A nanobody against an Enterococcus WYL domain: call it, then check it

Begin with a proline. It sits in a strand of the target, the WYL domain-containing protein from Enterococcus (the sequence shown may be one domain of it), and a whole cluster of nanobody side chains gathers on it in the starting model. Every structure and every verdict below is a structure prediction model's opinion of the interface, not a laboratory measurement. Whether any of these designs really binds is unknown.

Target: MIATQQKEYRNIPFKVRLSDKGKEHFLKNKFPNMRLTVTDNDSFILGEFNNNELPFLTNYFLGFGEHVEILEPKILRQEYMMLIEKLLSRYKE
Starting nanobody: EVQLVESGGGLVQTGDSLRLSCAASGSTSNAYLMAWFRQAPGKQRELVARVWNDGIKLYADFAKVRFTISRDTAKQTVYLQMSSLRPEDTAVYYCAVFIDNEYYWGQGTQVTVSS

Folding the sequences together gives this model.
């Protein structure tokens, strides 16, 4: 009984915003655990990941270029921003 | 220092409706969603529904038609309206809030659906 209740759900929920071009890109290469949600003014991908999937997910969203904005969670935003800063630094003088 | 209090569970018959409530209190400033999960005996805890602070919702496939999640942001309260209940919906239903990369859980409320 106690051991069953201590078994925590470990998937981390994420939400990202997409431009119209980001939505088109998603529809070409989506994964089963990701849902597209369209509201009046925005499109979102909703999903979840295990912590060990963090590098995969950051690389996946990098392929969206400027057409994606990571909203949640903080750890995904931070890892994505760190990758972008490294890439940018290779080109700045 | 987050507390979650679920209510509304009980014993009902197939076809009945139930509304679950969960009030969150304490340090919730970094929370960005609230959710309902459920766990039947001998099974893994599974997502029922999530609602983000901006009102965007996500449902598990089994819940899409019969269940509705909603919230009162001012009260930090989340609800689960369950309709057309079936025996397979029998489980402990857990309220959850996601803060700083972790879920925080209530103690759960039992829902039992008899045939």
């Amino acid at each position: 009984m106690i051991a069953t209740q201590q078994k925590e759900y470990r998937n981390i929920p994420f939400k990202v915003r997409l431009s119209d071009k980001g939505k088109e890109h998603f529809l070409k290469n989506k994964f089963p655990n990701m849902r597209l949600t369209v509201t009046d003014n925005d499109s979102f991908i909703l999903g979840e990941f295990n912590n060990n999937e963090l590098p995969f997910l950051t690389n996946y969203f990098l392929g969206f270029g400027e057409h994606v904005e990571i909203l949640e969670p903080k750890i995904l935003r931070q890892e994505y921003m760190m990758l972008i800063e490294k890439l940018l630094s290779r080109y700045k003088e | 220092e987050v507390q979650l209090v679920e209510s509304g569970g009980g014993l009902v018959q197939t076809g009945d409706s139930l509304r679950l409530s969960c009030a969150a209190s304490g340090s919730t400033s970094n929370a960005y969603l609230m959710a309902w999960f459920r766990q039947a005996p001998g099974k893994q805890r599974e997502l029922v529904a999530r609602v983000w602070n901006d009102g965007i919702k996500l449902y598990a496939d089994f819940a899409k038609v019969r269940f509705t999640i909603s919230r009162d942001t001012a009260k930090q309260t989340v609800y689960l309206q369950m309709s057309s209940l079936r025996p397979e919906d029998t489980a402990v239903y857990y309220c959850a809030v996601f803060i700083d990369n972790e879920y925080y859980w209530g103690q759960g409320t039992q829902v039992t659906v008899s045939s």

Residues are numbered sequentially along each chain, so the nanobody numbers do not follow an antibody scheme.

That proline is Pro13. In the starting model the binder's Tyr32, Leu33, Arg50, Phe98 and Tyr103 all pack on it, and Tyr32 also hydrogen-bonds to its backbone. Around it, binder Arg50 forms a salt bridge with target Glu48, Asp54 with Lys15, and Asp61 with Arg35. Binder Trp52, Ile56 and Leu58 lie over target Leu46, while Phe37, Tyr103 and Trp105 meet target Tyr9.

Each candidate is made from the reference, meaning the best design so far. Its substitutions are carried forward only if it is predicted to be better. Make your own call before reading each solution.

Problem: Give me a call on p.Tyr32Ala, p.Arg50Trp, p.Trp52Gly and p.Tyr103Ile together: keep, cut, or indifferent?

Solution: Cut; binding is predicted to be much worse, and the reference stays. The model finds no pose it trusts, so there are no new contacts to read. In the reference, Tyr32 and Tyr103 pack on target Pro13, Trp52 covers Lys15 and Leu46, and Arg50 pairs with Glu48. Tryptophan has no charge to offer Glu48, which probably hurts, but four substitutions share the blame.

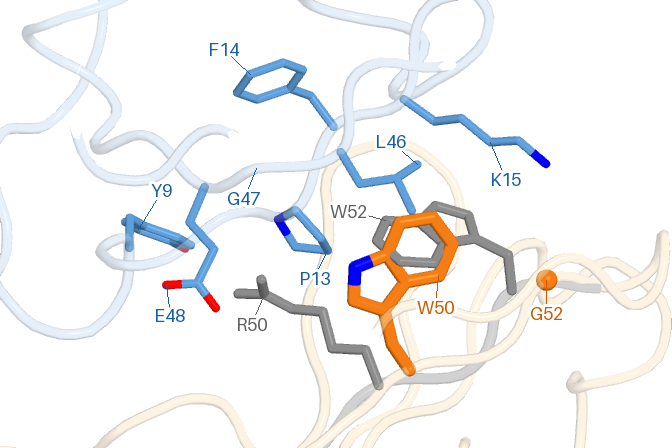
Close-up of p.Arg50Trp and p.Trp52Gly, with the old side chains gray, the new ones orange, and target residues including Pro13, Lys15, Leu46 and Glu48 blue. Throughout, dashed lines are the polar contacts of just the one model drawn; the discussion ignores those that don't recur across predictions.

Problem: Do p.Tyr32Asp, p.Leu33Ala, p.Ile56Thr and p.Asn101Asp improve binding, or are they a liability?

Solution: They are a predicted liability: binding is worse, and the reference stays. Asp32 now sits near target Glu72, and two negative charges probably repel. Ala33 loses Leu33's hold on Pro13, and Thr56 keeps Leu46 but not Phe44. There are gains too: Asp101 hydrogen-bonds to the backbone of target Lys74 and Ile75, and binder Asp100 forms a salt bridge with Lys74. They do not rescue the group.

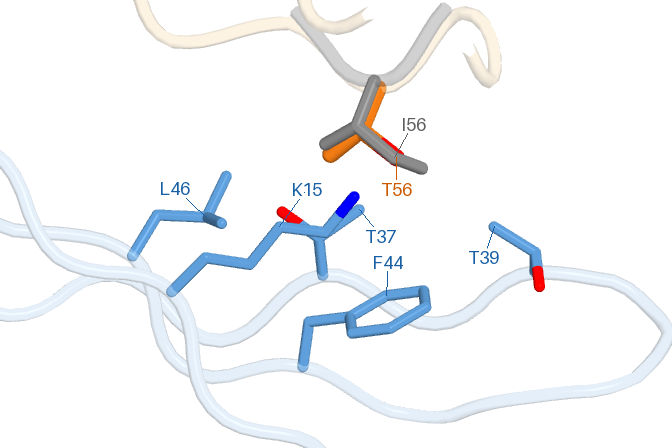
Close-up of p.Ile56Thr beside target residues Lys15, Phe44 and Leu46.

Problem: Would you expect p.Tyr32Gly, p.Lys57Gln, p.Phe98Tyr and p.Asn101Leu to destabilise the binder–target complex?

Solution: Yes, the complex is predicted to be less stable, and the reference is unchanged. Tyr98 still packs on target Ile12 and Pro13, Leu101 still packs on Ile75, and position 57 has only marginal contact either way. The clearest loss is at position 32, where glycine has no side chain to replace tyrosine's packing on Pro13, Glu72 and Pro73. That is a likely contributor, not an isolated cause.

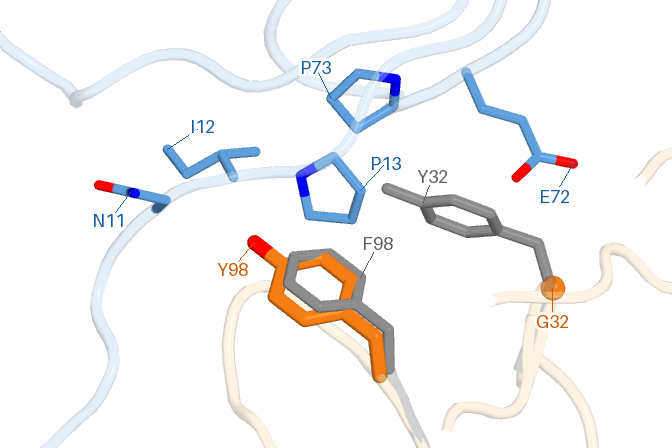
Close-up of p.Phe98Tyr and p.Tyr32Gly near target residues Ile12, Pro13, Glu72 and Pro73.

Problem: Could p.Leu33Gly with p.Asp54Gln weaken the interaction with the target?

Solution: Yes, the model expects it to weaken greatly, so the reference stands. The binder shifts on the target. Gly33 has no lasting contact, and Gln54 only grazes Lys15. Glutamine is uncharged, so it cannot replace aspartate's salt bridge, a plausible part of the loss. Trp52 also leaves Lys15 and Ile56 leaves Phe44, while new contacts to target Asn11 and Arg10 do not compensate.

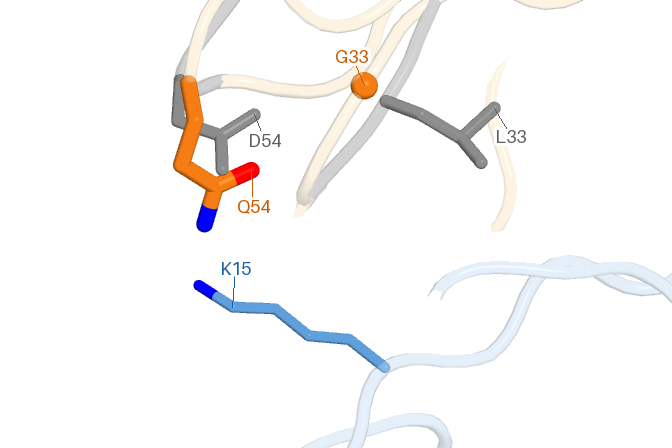
Close-up of p.Asp54Gln and p.Leu33Gly at target Lys15, with the old binder laid onto the new pose.

Problem: Can you please tell me, is the variant with p.Leu33Tyr, p.Ile56Val, p.Leu58Gly and p.Tyr103Asp better, worse, or the same as the reference for binding the target?

Solution: Much worse, by prediction; nothing is carried forward. No dependable pose emerges. The reference has Leu33 and Tyr103 on target Pro13, Ile56 on Phe44 and Leu46, and Leu58 on Arg35 and Leu46. Glycine at 58 offers no side chain for that last contact, which may matter, though the four substitutions cannot be separated.

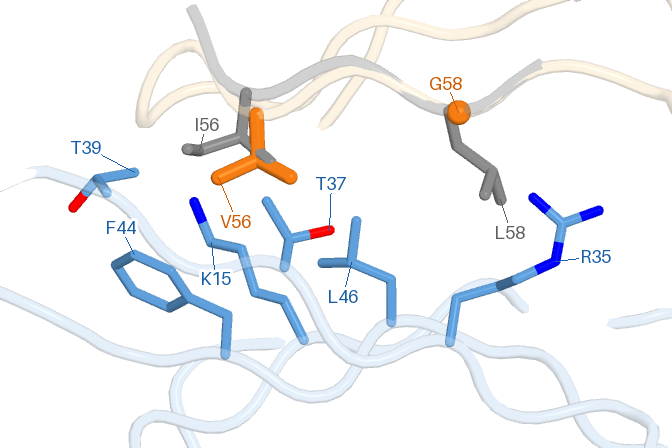
Close-up of p.Ile56Val and p.Leu58Gly near target Arg35, Phe44 and Leu46, with the variant laid onto the earlier design's pose.

Problem: After p.Arg50Leu, p.Ile56Val, p.Asn101Ile and p.Tyr103Leu, how well does this binder bind?

Solution: Probably far less well than before, so the reference holds. The pose moves. Leu50 and Leu103 have no stable contact with the target, Val56 only brushes Lys15 and Phe44, and Ile101 swaps Ile75 for Ile12. Leucine is uncharged and cannot keep Arg50's salt bridge with target Glu48, a likely factor. The salt bridge between binder Asp61 and target Arg35 goes as well.

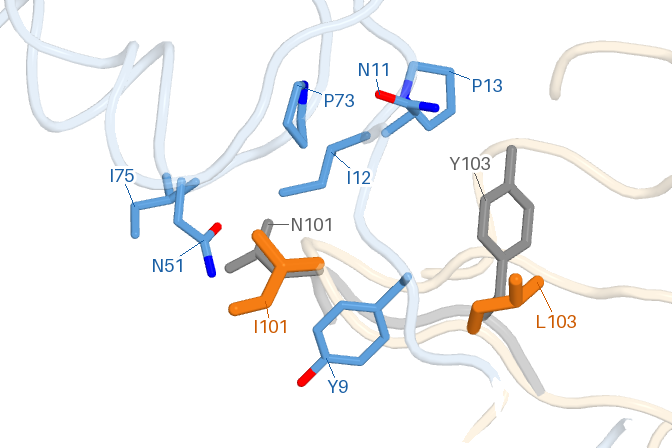
Close-up of p.Asn101Ile and p.Tyr103Leu around target residues Tyr9, Ile12, Pro13 and Ile75.

Problem: Give me a call on p.Tyr32Ile with p.Leu58Tyr: keep, cut, or indifferent?

Solution: Keep; binding is predicted to improve, and both substitutions enter the reference. Ile32 gives up tyrosine's hydrogen bond and packing at Pro13 but still packs on target Glu72 and Pro73. Tyr58 covers the same Arg35 and Leu46 as leucine did. Nearby, Trp52 gains Pro13 and Phe14 while losing Leu46, and Arg50 now also packs on Glu48. The added packing around Pro13 may explain the gain, but neither substitution can claim it alone.

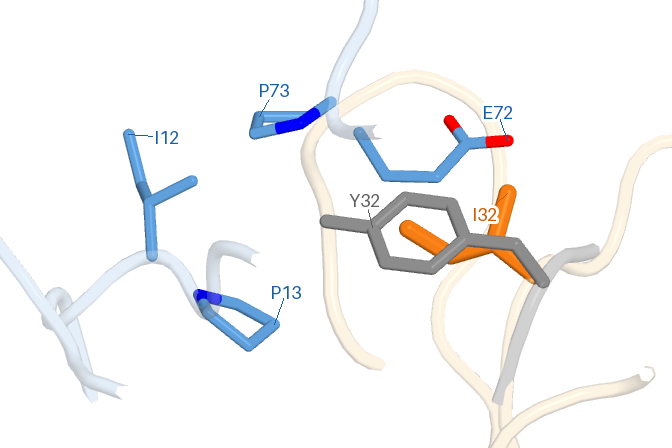
Close-up of p.Tyr32Ile beside target residues Pro13, Glu72 and Pro73.

Problem: Do p.Arg50Tyr, p.Trp52Phe, p.Ile56Tyr and p.Asn101Glu improve binding, or are they a liability?

Solution: A serious liability, according to the model; the reference keeps its place. The prediction does not converge on a believable complex. Arg50's salt bridge with target Glu48 is at stake, and tyrosine is not a positively charged replacement, so that is one likely cost. Trp52, Ile56 and Asn101 also had contacts to lose, so the cause stays shared.

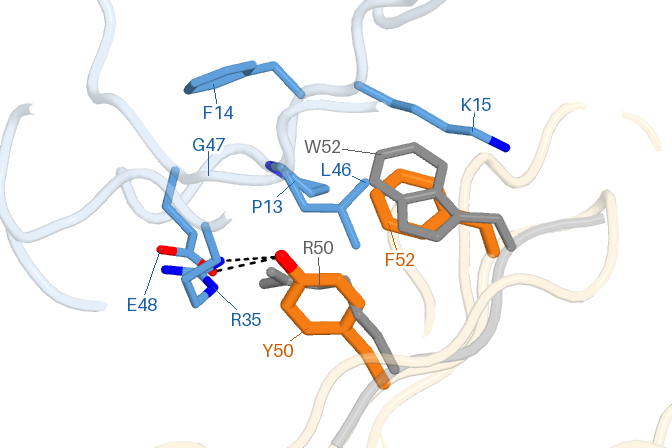
Close-up of p.Trp52Phe and p.Arg50Tyr near target residues Pro13, Phe14, Lys15 and Glu48.

Problem: Would you expect p.Trp52Phe with p.Tyr103Gly to destabilise the binder–target complex?

Solution: Yes, strongly, by prediction, and neither substitution is kept. Again there is no reliable pose. In the reference, Trp52 packs on target Pro13, Phe14, Lys15 and Glu72, and Tyr103 on Tyr9 and Pro13. Phenylalanine at least stays aromatic, whereas glycine removes a whole side chain, so position 103 is the more obvious suspect. This pair alone cannot prove it.

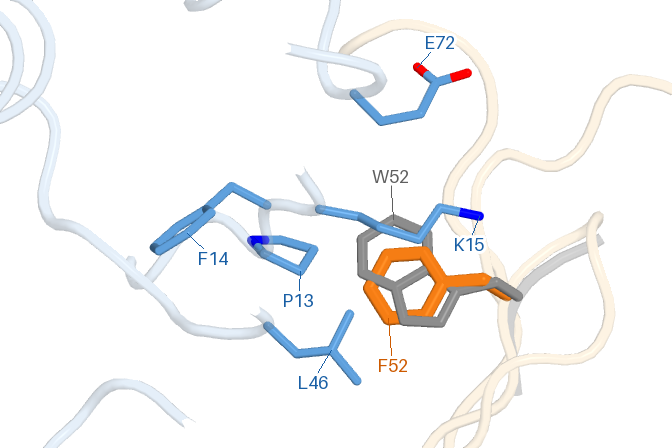
Close-up of p.Trp52Phe near target residues Pro13, Phe14, Lys15 and Leu46, with the variant laid onto the earlier design's pose.

Problem: Could p.Ile56Thr with p.Tyr103Asp weaken the interaction with the target?

Solution: Yes, the expected weakening is large, and the reference remains. The model cannot place this variant with confidence. Ile56 had packed on target Phe44 and Leu46, and Tyr103 on Tyr9 and Pro13. Both replacements are more polar than the originals and probably suit these largely nonpolar contacts less well. Which one matters more is not resolved.

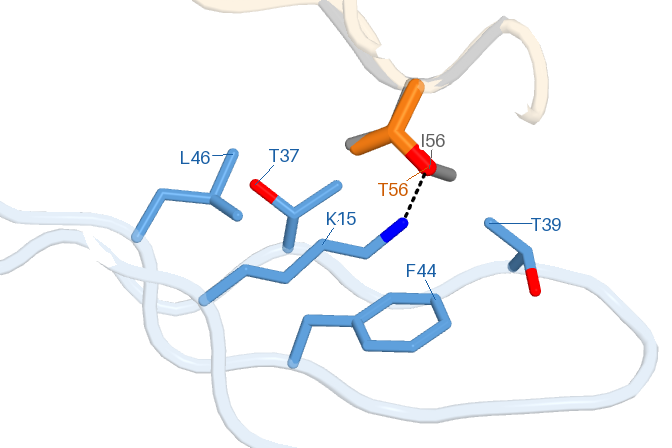
Close-up of p.Ile56Thr beside target residues Lys15, Phe44 and Leu46.

Problem: Can you please tell me, is the variant with p.Tyr59Glu and p.Tyr103Met better, worse, or the same as the reference for binding the target?

Solution: Much worse, the model predicts; the reference does not change. Glu59 keeps the hydrogen bond from its own backbone to target Arg35. Met103 leaves Tyr9 and Pro13, packs on Glu8 and pairs backbone to backbone with Gln6. The binder shifts, and Phe37 and Trp105 both lose Tyr9. Methionine is not aromatic, which may be part of why the tyrosine's place is not filled.

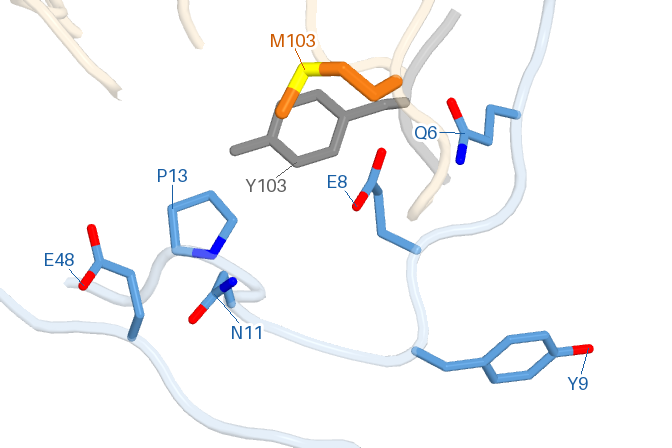
Close-up of p.Tyr103Met near target residues Gln6, Glu8, Tyr9 and Pro13.

Problem: After p.Ile32Thr, p.Asp54Arg, p.Phe98Val and p.Tyr103Lys, how well does this binder bind?

Solution: Probably far less well than before, so all four are dropped. No trustworthy arrangement appears. Asp54 had a salt bridge with target Lys15; arginine brings a positive charge towards another positive charge, a likely penalty. The reference's packing by Ile32, Phe98 and Tyr103 is disturbed at the same time, so the charge reversal is only one candidate cause.

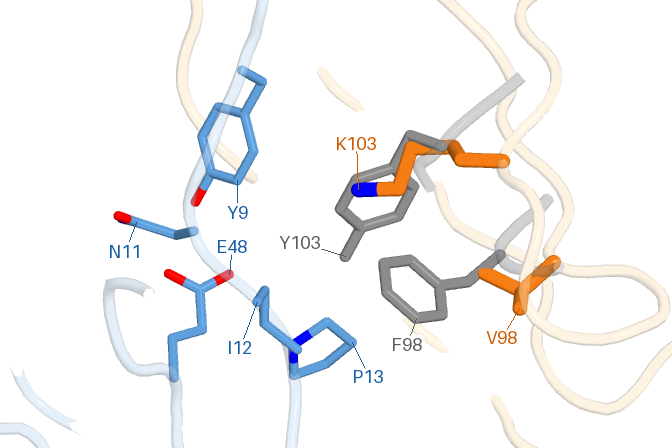
Close-up of p.Tyr103Lys and p.Phe98Val near target residues Tyr9, Ile12 and Pro13, with the variant laid onto the earlier design's pose.

Problem: Give me a call on p.Leu33Ala, p.Trp52Phe, p.Ile56Val and p.Tyr58Asp: keep, cut, or indifferent?

Solution: Indifferent; predicted binding is about flat, and the reference is retained. Phe52 still packs on target Pro13, Phe14 and Lys15, and Val56 still reaches Phe44 and Leu46. Asp58 gains a salt bridge with Arg35, as opposite charges allow, but Asp61 loses its own with that same arginine, and Tyr59 loses its backbone hydrogen bond there. Gains and losses plausibly cancel.

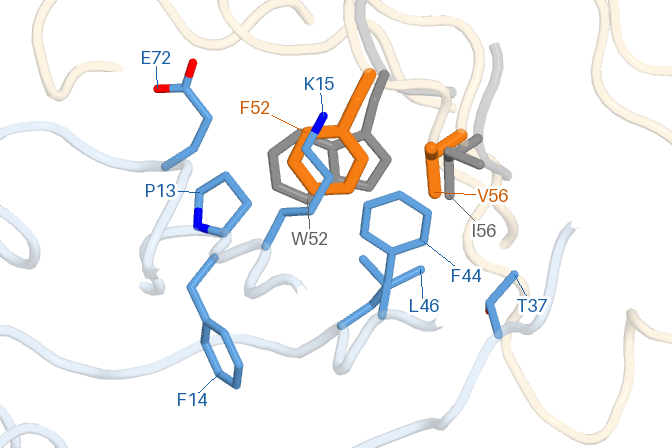
Close-up of p.Trp52Phe and p.Ile56Val around target residues Pro13, Phe14, Lys15, Phe44 and Leu46.

Problem: Do p.Arg50Lys, p.Asp54Thr, p.Tyr59Val and p.Asn101Ser improve binding, or are they a liability?

Solution: A liability, and a large one by prediction; the reference stays. The model commits to no pose. Lysine keeps the positive charge at 50, so charge alone does not account for that position. Threonine, being uncharged, cannot hold Asp54's salt bridge with target Lys15, a more likely cost. The changes at 59 and 101 may contribute too.

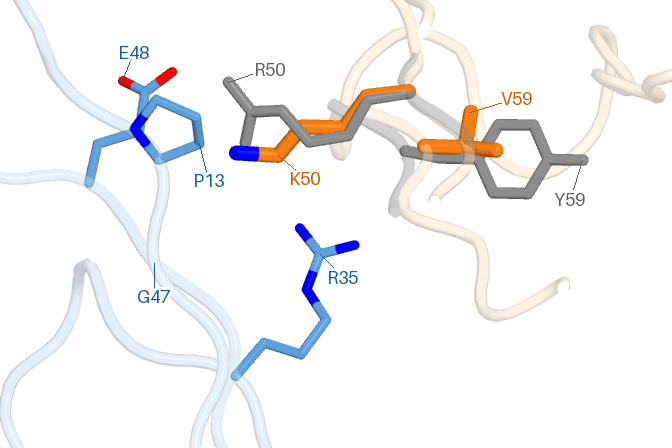
Close-up of p.Arg50Lys and p.Tyr59Val near target residues Pro13, Arg35 and Glu48, with the variant laid onto the earlier design's pose.

Problem: Would you expect p.Arg50His with p.Asp54Ser to destabilise the binder–target complex?

Solution: Yes, the complex is predicted to be much less stable, and the reference stands. The variant yields no firm pose. Only two positions change, and each carried a salt bridge: Arg50 to target Glu48, Asp54 to target Lys15. Serine is uncharged and histidine is mostly so near neutral pH, so weaker charge pairing is a reasonable inference for the pair, not for either one alone.

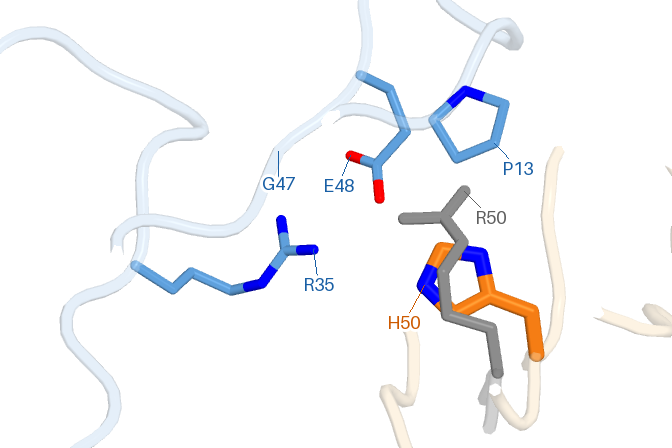
Close-up of p.Arg50His near target residues Pro13, Gly47 and Glu48.

Problem: Could p.Thr28Ile, p.Ile32Asp, p.Ile56Thr and p.Asp100Arg weaken the interaction with the target?

Solution: Yes, it is expected to weaken a great deal; the reference is untouched. No credible pose comes back. Thr28 and Asp100 had no stable target contact in the reference, while Ile32 packed on Glu72 and Pro73, and Ile56 on Phe44 and Leu46. Aspartate at 32 would bring a negative charge towards negative Glu72, a probable problem among several.

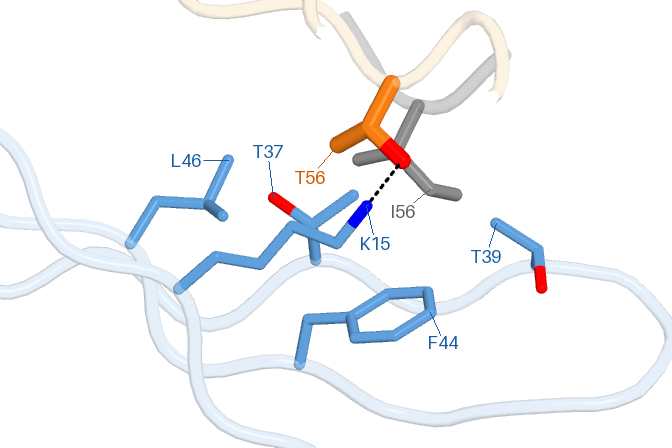
Close-up of p.Ile56Thr beside target residues Lys15, Phe44 and Leu46.

Problem: Can you please tell me, is the variant with p.Leu33Ala, p.Trp52Phe, p.Tyr58Asp and p.Tyr103Gly better, worse, or the same as the reference for binding the target?

Solution: Better, by prediction, and all four substitutions are carried forward. The binder settles into a shifted pose. Ala33 keeps Pro13, Phe52 packs on Pro13, Phe14, Lys15 and Leu46, and Asp58 forms a salt bridge with Arg35. Gly103 pairs backbone to backbone with target Glu8, and binder Arg45 gains a salt bridge with Glu8. Contacts to Tyr9 from Phe37 and Trp105 are lost. The new charge pairs probably help, but the credit belongs to the group.

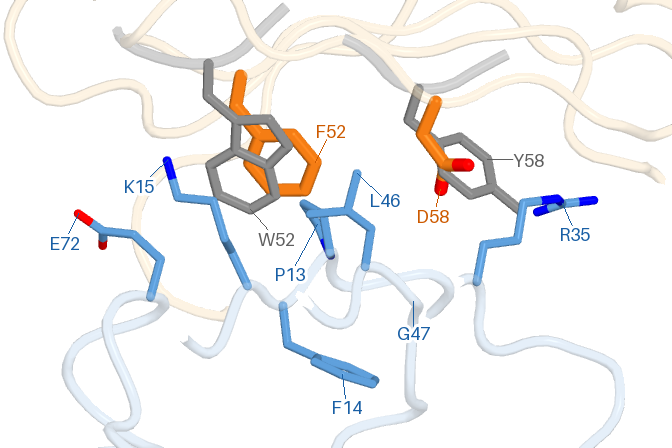
Close-up of p.Trp52Phe and p.Tyr58Asp near target residues Pro13, Phe14, Lys15, Arg35 and Leu46.

This last reference is the overall best, predicted to be far better than the start. It differs from the start by p.Tyr32Ile, p.Leu33Ala, p.Trp52Phe, p.Leu58Asp and p.Tyr103Gly.

Final nanobody: EVQLVESGGGLVQTGDSLRLSCAASGSTSNAIAMAWFRQAPGKQRELVARVFNDGIKDYADFAKVRFTISRDTAKQTVYLQMSSLRPEDTAVYYCAVFIDNEGYWGQGTQVTVSS

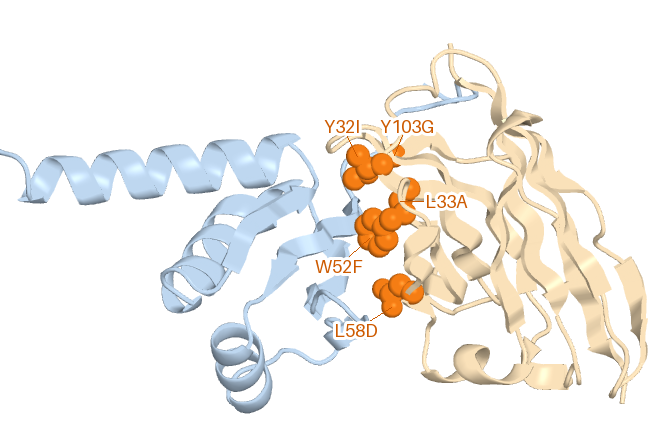
The whole final complex, with the target pale blue, the binder pale orange, and the side chains that differ from the start shown as orange spheres.

What does this target want from a binder? The predictions favor a nonpolar cluster around target Pro13, ringed by well-matched charges.

At binder position 32, isoleucine is in the best design, packing on Pro13, Glu72 and Pro73. Avoid aspartate there: both groups containing it fare worse, and Glu72 is also negative. At 33, alanine is acceptable in the right company, while the groups with glycine or tyrosine do far worse. At 52, a large aromatic is favored; phenylalanine works in the final setting but sits in failing groups too. At 56, keep isoleucine for Phe44 and Leu46. Valine is tolerated once, and every group with threonine is worse.

For charge, keep Arg50 facing Glu48 and Asp54 facing Lys15. Every group that replaces either is predicted to be far worse, though neither is ever tested alone. At 58, aspartate suits Arg35, and tyrosine also serves; glycine appears only in a failing group.

Position 103 teaches caution. Glycine sits in a much worse candidate and in the best one, so its value seems to depend on its partners and the pose. Isoleucine, leucine, methionine, lysine and aspartate appear there only in much worse groups. At 101, keep asparagine, which in the final model hydrogen-bonds to target Asn51 and packs on Tyr9, Ile12 and Ile75; no group that changes it improves. Phe98, packed on Asn11, Ile12 and Pro13, is likewise best left alone on this evidence.